Researcher: The target is a DUF3558 domain-containing protein from Gordonia, possibly just one domain of it: MSIDPTTATDAAGTDGQTLRGCRWRYITGKHSGWSIAQFVGNSASLAADKAKFRSGDDIWLADLSINGRVVGLHRSAQLADCDTYVQSGRAGVHTVAMYVGPTPPPPSEICDRALAFTRATISKMPL

The starting binder is a nanobody, numbered sequentially along its chain: EVQLVESGGGLVQAGGSLRLSCVASGITDPLFFTAWYRQPPGNERDWVATIADEDTDYADSVKGRFTVSRDNAKNTLYLQMNSLEPEDTATYYCWDKLRRIWGQGTLVTVSS

What is the site like?

Modeller: It centers on target strands carrying A37, F39, V96 and M98, alongside the charged R23, R25, D81 and D83. The binder meets it with its CDR loops and some framework. All structures and effects here are computed, by comparing predicted interfaces, rather than measured.

Researcher: What does G26H/K97Y do to the binder?

Modeller: G26 in CDR1 has no stable contact, while K97 in CDR3 forms salt bridges with target D81 and D83 and packs against V96. The modelled interface deteriorates. The pose changes, H26 stays unengaged and Y97 rests on target M98. Losing the charge pairing is the likely cost.

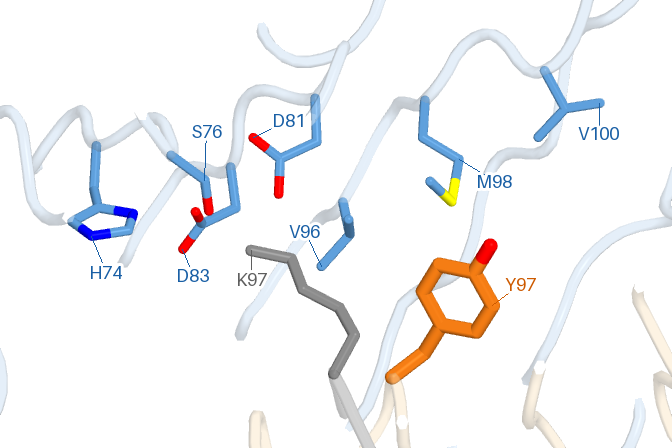
K97Y near target D81, D83 and M98, with the old side chain gray, the new one orange and target residues blue. These views use one predicted model apiece and draw its polar contacts as dashes; the discussion ignores those that don't recur across predictions.

Researcher: And D57T/R100N?

Modeller: Binder D57 in CDR2 grazes target V100 and G101; R100 in CDR3 lies against target F53 and pairs with D83. This design is predicted to bind more tightly and becomes the parent. T57 packs on target V100, and N100 keeps F53 while hydrogen-bonding to the K52 backbone. Binder W95 and K97 also gain target L79 and M98, respectively. Better packing may outweigh the lost salt bridge.

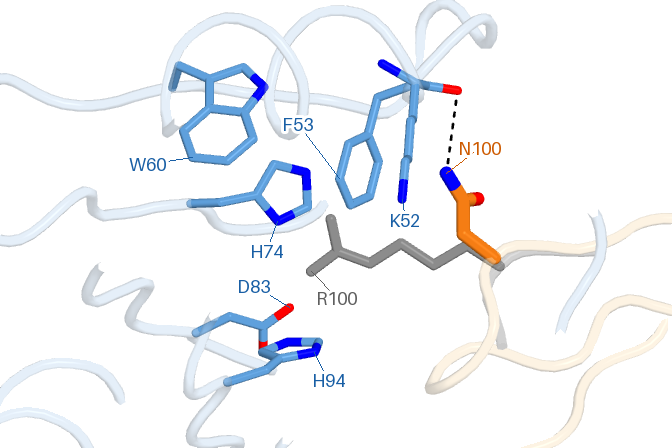
R100N beside target K52, F53 and D83.

Researcher: What about F33Y/D55Y?

Modeller: F33 in CDR1 covers target S35, A37, V96 and M98. D55 in CDR2 pairs with target R25 and touches V100. The design is inferior by the score. Y33 hydrogen-bonds to target S35, and Y55 spreads over V100, G101 and P102, but the R25 pairing goes, as does binder W47's hydrogen bond to the target Q78 backbone. Either mutation could be responsible.

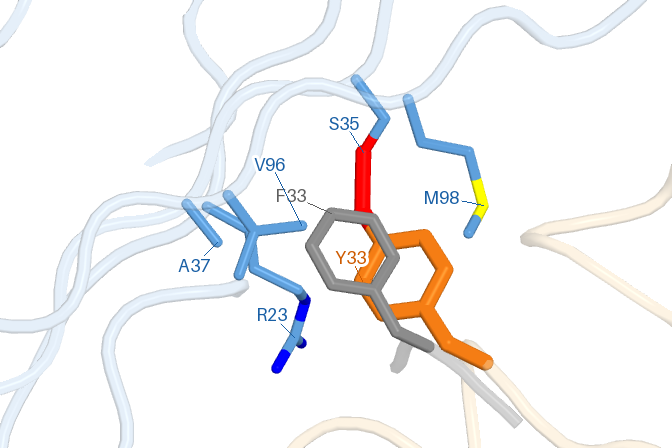
F33Y among target R23, S35, A37 and M98.

Researcher: How does G26W/K97F fare?

Modeller: G26 only brushes target A12, whereas K97 holds D81 and D83 and lies along V96 and M98. The pair is computed to be strongly unfavorable. No reliable pose emerges, so contacts cannot explain it, though phenylalanine has no charge to offer those aspartates.

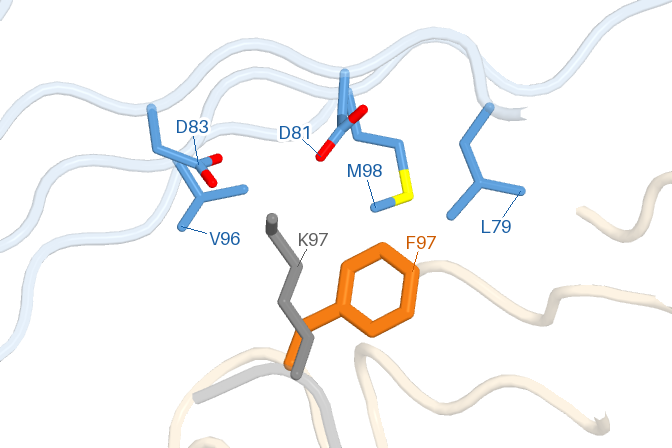
K97F near target D81, D83 and V96.

Researcher: And D29E/T57S?

Modeller: D29 in CDR1 hydrogen-bonds to target T9 and pairs with R23; T57 sits on target V100. The modelled interface is essentially unchanged, so the parent stays. E29 moves to target D10, and S57 only skims V100 and G101, suggesting that the old contacts are dispensable here.

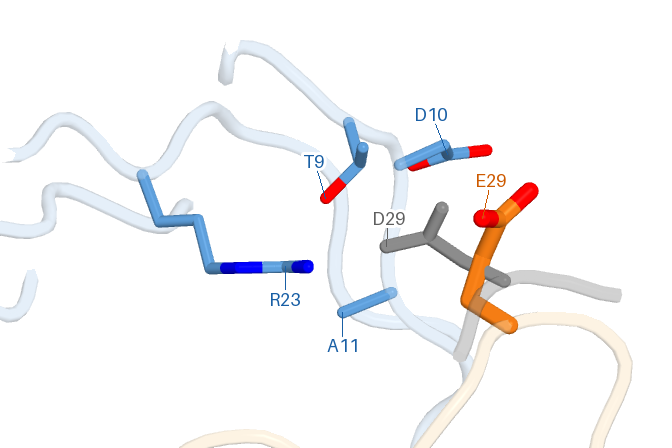
D29E near target T9, D10 and R23.

Researcher: What happens with D55S/T57H?

Modeller: Both old residues touch target V100, and D55 also pairs with R25. Predicted binding is weaker. S55 keeps V100 and H57 hydrogen-bonds to the target G101 backbone, but the salt bridge and binder W47's backbone hydrogen bond disappear. Removing the acid near target R25 may contribute.

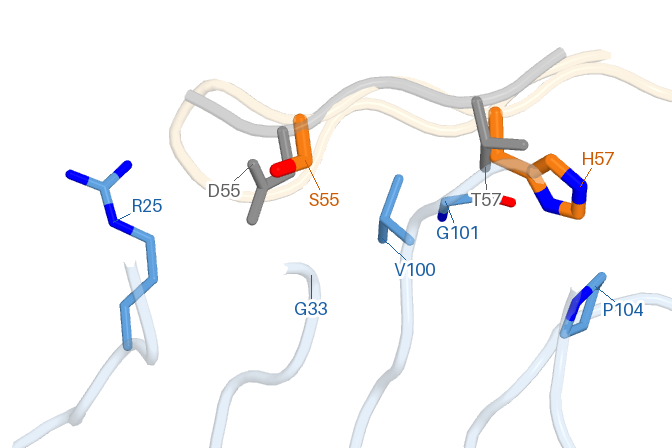
T57H and D55S near target R25, V100 and G101.

Researcher: And D29T/D55W?

Modeller: D29 engages target T9 and R23, and D55 engages R25 and V100. Here the modelled interface deteriorates. T29 makes no lasting contact, while W55 lies against target H31, G33 and V100. The added surface apparently fails to repay the lost charge pairs.

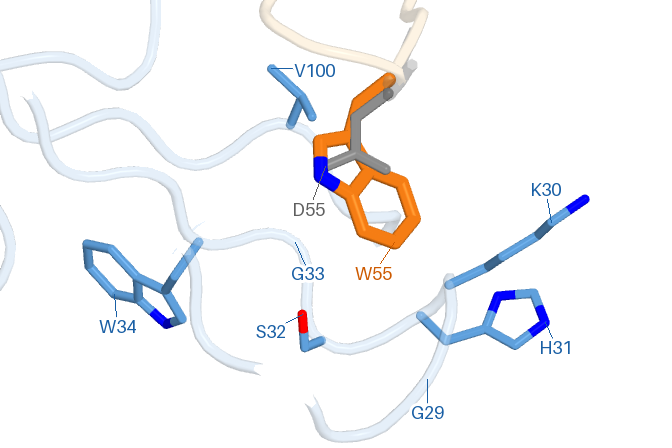
D55W beside target H31, G33 and V100.

Researcher: What about D29S/D55E, at the same positions?

Modeller: These replace the same partners of target R23 and R25. The design is level with the parent by the score and is not kept. S29 grazes target A11 and A12; E55 touches V100 without a salt bridge. Since tyrosine, serine and tryptophan at 55 all appear in poorer designs, negative charge may matter more there than the exact pairing.

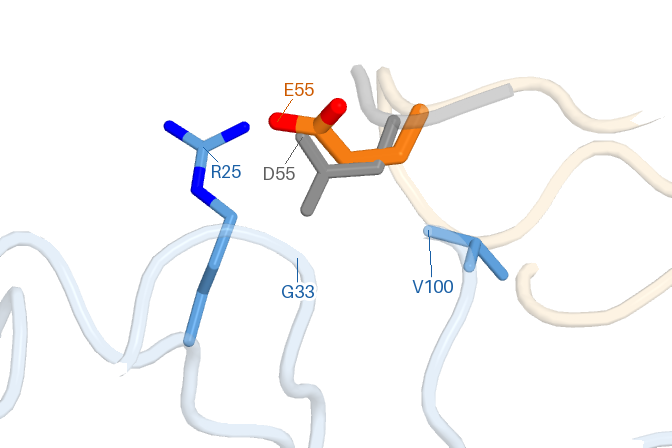
D55E near target R25, G33 and V100.

Researcher: What does F32A/K97I do?

Modeller: F32 in CDR1 rests on target R23 and S35, and K97 pairs with D81 and D83. The design is predicted to bind much more weakly. A32 retains only target R23, and I97 only M98. Binder L98 gains target A37 and V96 as binder F33 loses them, and W47's hydrogen bond goes. Losing both aromatic bulk and charge probably loosens the center.

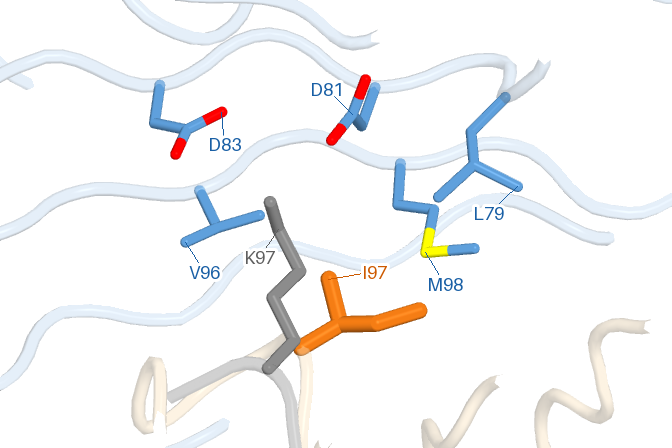
K97I near target D81, D83 and M98.

Researcher: And F33H/K97Y?

Modeller: F33 and K97 share target V96 and M98, with the lysine also reaching D81 and D83. The modelled interface deteriorates sharply, with no trustworthy pose. Plausibly, polar histidine suits that nonpolar patch poorly while tyrosine leaves the acids unpaired.

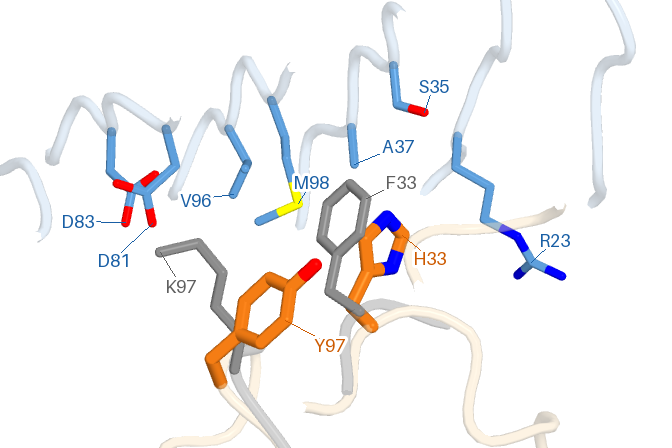
K97Y and F33H, laid onto the parent's pose, near target D81, D83, V96 and M98.

Researcher: How about D53N/L98W?

Modeller: D53 in CDR2 pairs with target R25, though close to the like-charged D4; L98 in CDR3 packs against target F39. This design is far inferior by the score, and its placement is uncertain. Lost charge or an oversized ring could be the cause, but no contacts settle it.

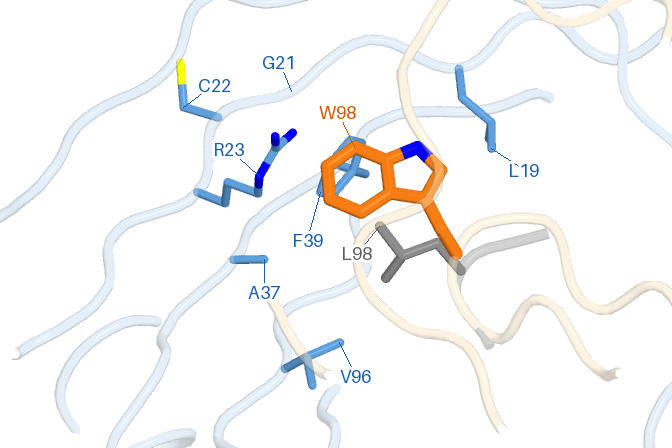
L98W, laid onto the parent's pose, near target L19, A37 and F39.

Researcher: And T28D/F33Y?

Modeller: T28 in CDR1 hydrogen-bonds to the target D10 backbone, and F33 covers S35, A37, V96 and M98. The modelled interface improves, making this the parent. D28 has no steady partner, while Y33 touches target R23 and A37 and hydrogen-bonds to S35. Binder R45 gains a backbone hydrogen bond with target Q78, and binder A52 reaches M98. Tyrosine may help by adding a hydroxyl to the ring, and its earlier setback may reflect D55Y, but neither design isolates it.

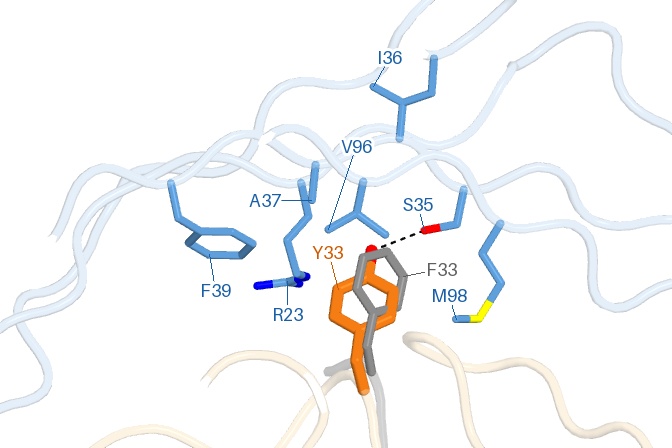
F33Y beside target R23, S35 and A37.

Researcher: What comes of D29Q/K97L?

Modeller: D29 now rests on target A11, and K97 still pairs with D81 and D83. Predicted binding is far weaker, without a dependable pose. Position 29 has tolerated other residues, so suspicion falls on losing the lysine.

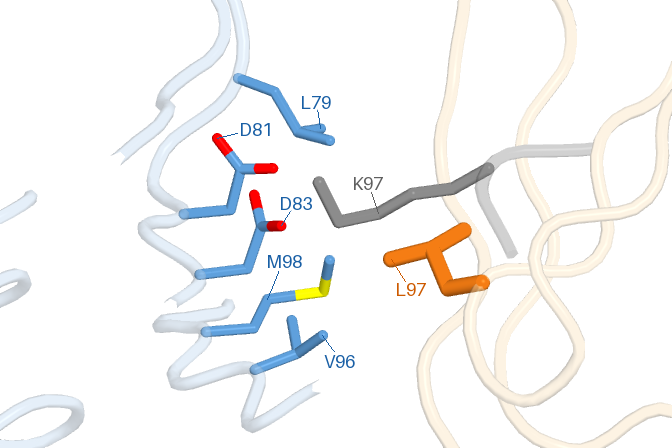
K97L near target D81, D83 and V96.

Researcher: And G26R/T57L?

Modeller: G26 skims target A12, G13 and T14, and T57 touches V100. The computed effect is neutral, and the parent stands. R26 finds no partner, while L57 keeps target V100. Binder L98 gains target L19, but binder D29 and A52 lose their packing, perhaps an even trade.

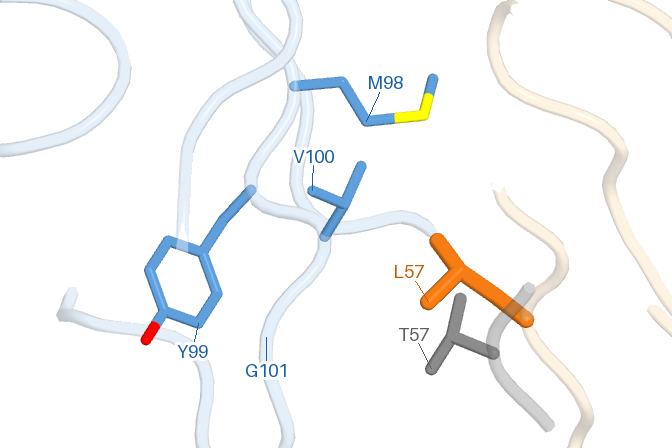
T57L beside target V100 and G101.

Researcher: What about D29Y/T50L?

Modeller: D29 touches target A11, and T50 in CDR2 hardly reaches L79 and M98. The pair is computed to be favorable and is carried forward. Y29 packs on target L19 and makes a backbone hydrogen bond with Q17, while L50 settles against L79 and M98. Binder F32 gains target A11 and F39, although binder Y33 loses A37 and R99 loses L19. Both larger side chains probably cover nonpolar surface better.

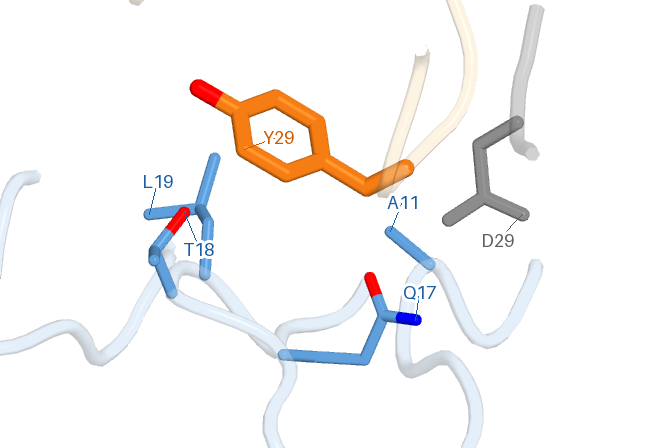
D29Y, with the old binder laid onto the new pose, near target A11, Q17 and L19.

Researcher: And Y33I/T57S?

Modeller: Y33 now spans target F39, V96 and M98, and T57 sits on V100. The design is inferior by the score. The pose shifts, I33 keeps only target M98, and S57 barely reaches V100. Binder Y29 trades target L19 for F39, which binder F32 loses. T57S appeared in a neutral design earlier, so the missing ring is the likelier cause.

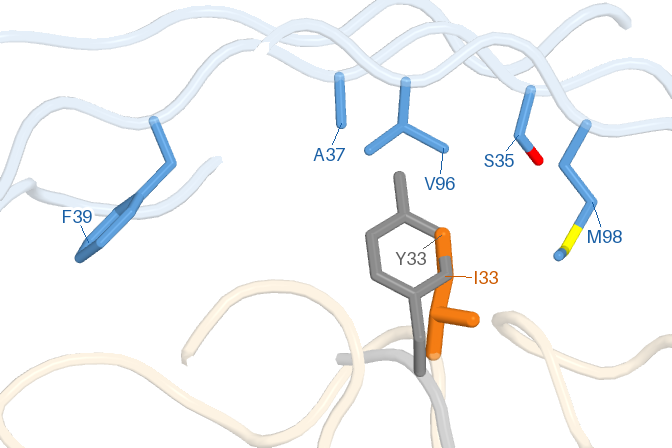
Y33I near target F39, V96 and M98.

Researcher: How does D28E/E54W do?

Modeller: D28 now hydrogen-bonds with target Q17 and T18, while E54 in CDR2 grazes R25. Predicted binding hardly changes, and the parent remains. E28 merely brushes target A12, and W54 packs against R25, so a loss and a gain may cancel.

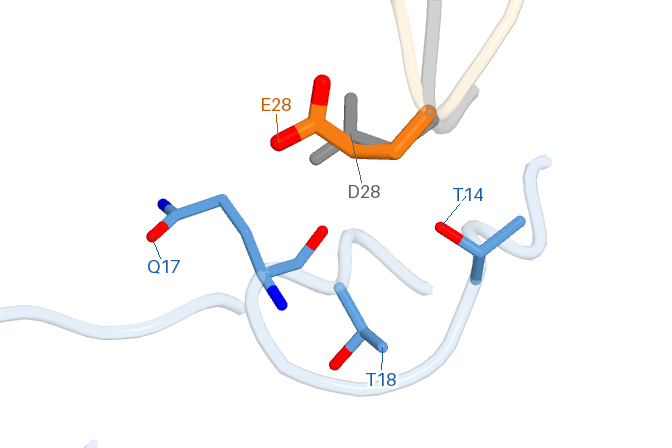
D28E near target T14, Q17 and T18.

Researcher: And Y29D/N100I?

Modeller: Y29 engages target Q17 and L19; N100 hydrogen-bonds to the target K52 backbone and touches F53. The modelled interface deteriorates. In a shifted pose, D29 returns to target A11, and I100 packs on K52 and F53 but cannot make asparagine's hydrogen bond. Binder Y37 and E44 gain contacts, but binder F32 and Y33 both leave target F39, which probably costs more.

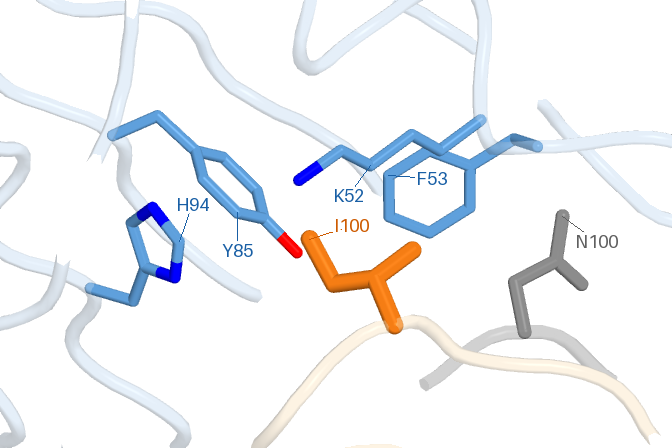
N100I beside target K52 and F53.

Researcher: Which design is best overall?

Modeller: The one carrying T28D/D29Y/F33Y/T50L/D57T/R100N, which is far superior to the start by the score and has a confidently predicted interface: EVQLVESGGGLVQAGGSLRLSCVASGIDYPLFYTAWYRQPPGNERDWVALIADEDTTYADSVKGRFTVSRDNAKNTLYLQMNSLEPEDTATYYCWDKLRNIWGQGTLVTVSS

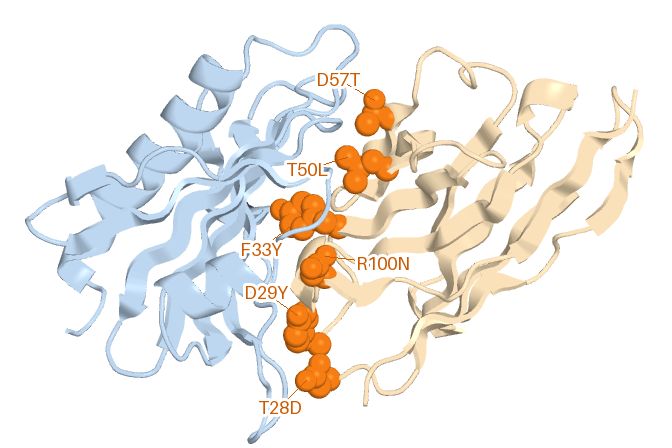
The final complex, with the target pale blue, the binder pale orange and the side chains that differ from the start as orange spheres.

Researcher: What does this target want from a binder?

Modeller: The predictions favor nonpolar coverage of its strands, with charges matched nearby. That means aromatics at binder 29, 32 and 33 over target L19, F39, V96 and M98, and leucines at binder 50 and 98 against target L79 and F39, respectively. They favor lysine at binder 97 for target D81 and D83, acids at 53 and 55 near target R23 and R25, and asparagine at 100 for the target K52 backbone. Binder R45, W47 and W95 support the contact with target Q78 and L79, while 26, 54 and 57 look more permissive.

Above all, they argue against replacing binder K97 with an uncharged hydrophobic residue, and also against neutralizing 55 or shrinking 32 and 33. Because the mutations come in pairs, each single-position preference remains an inference.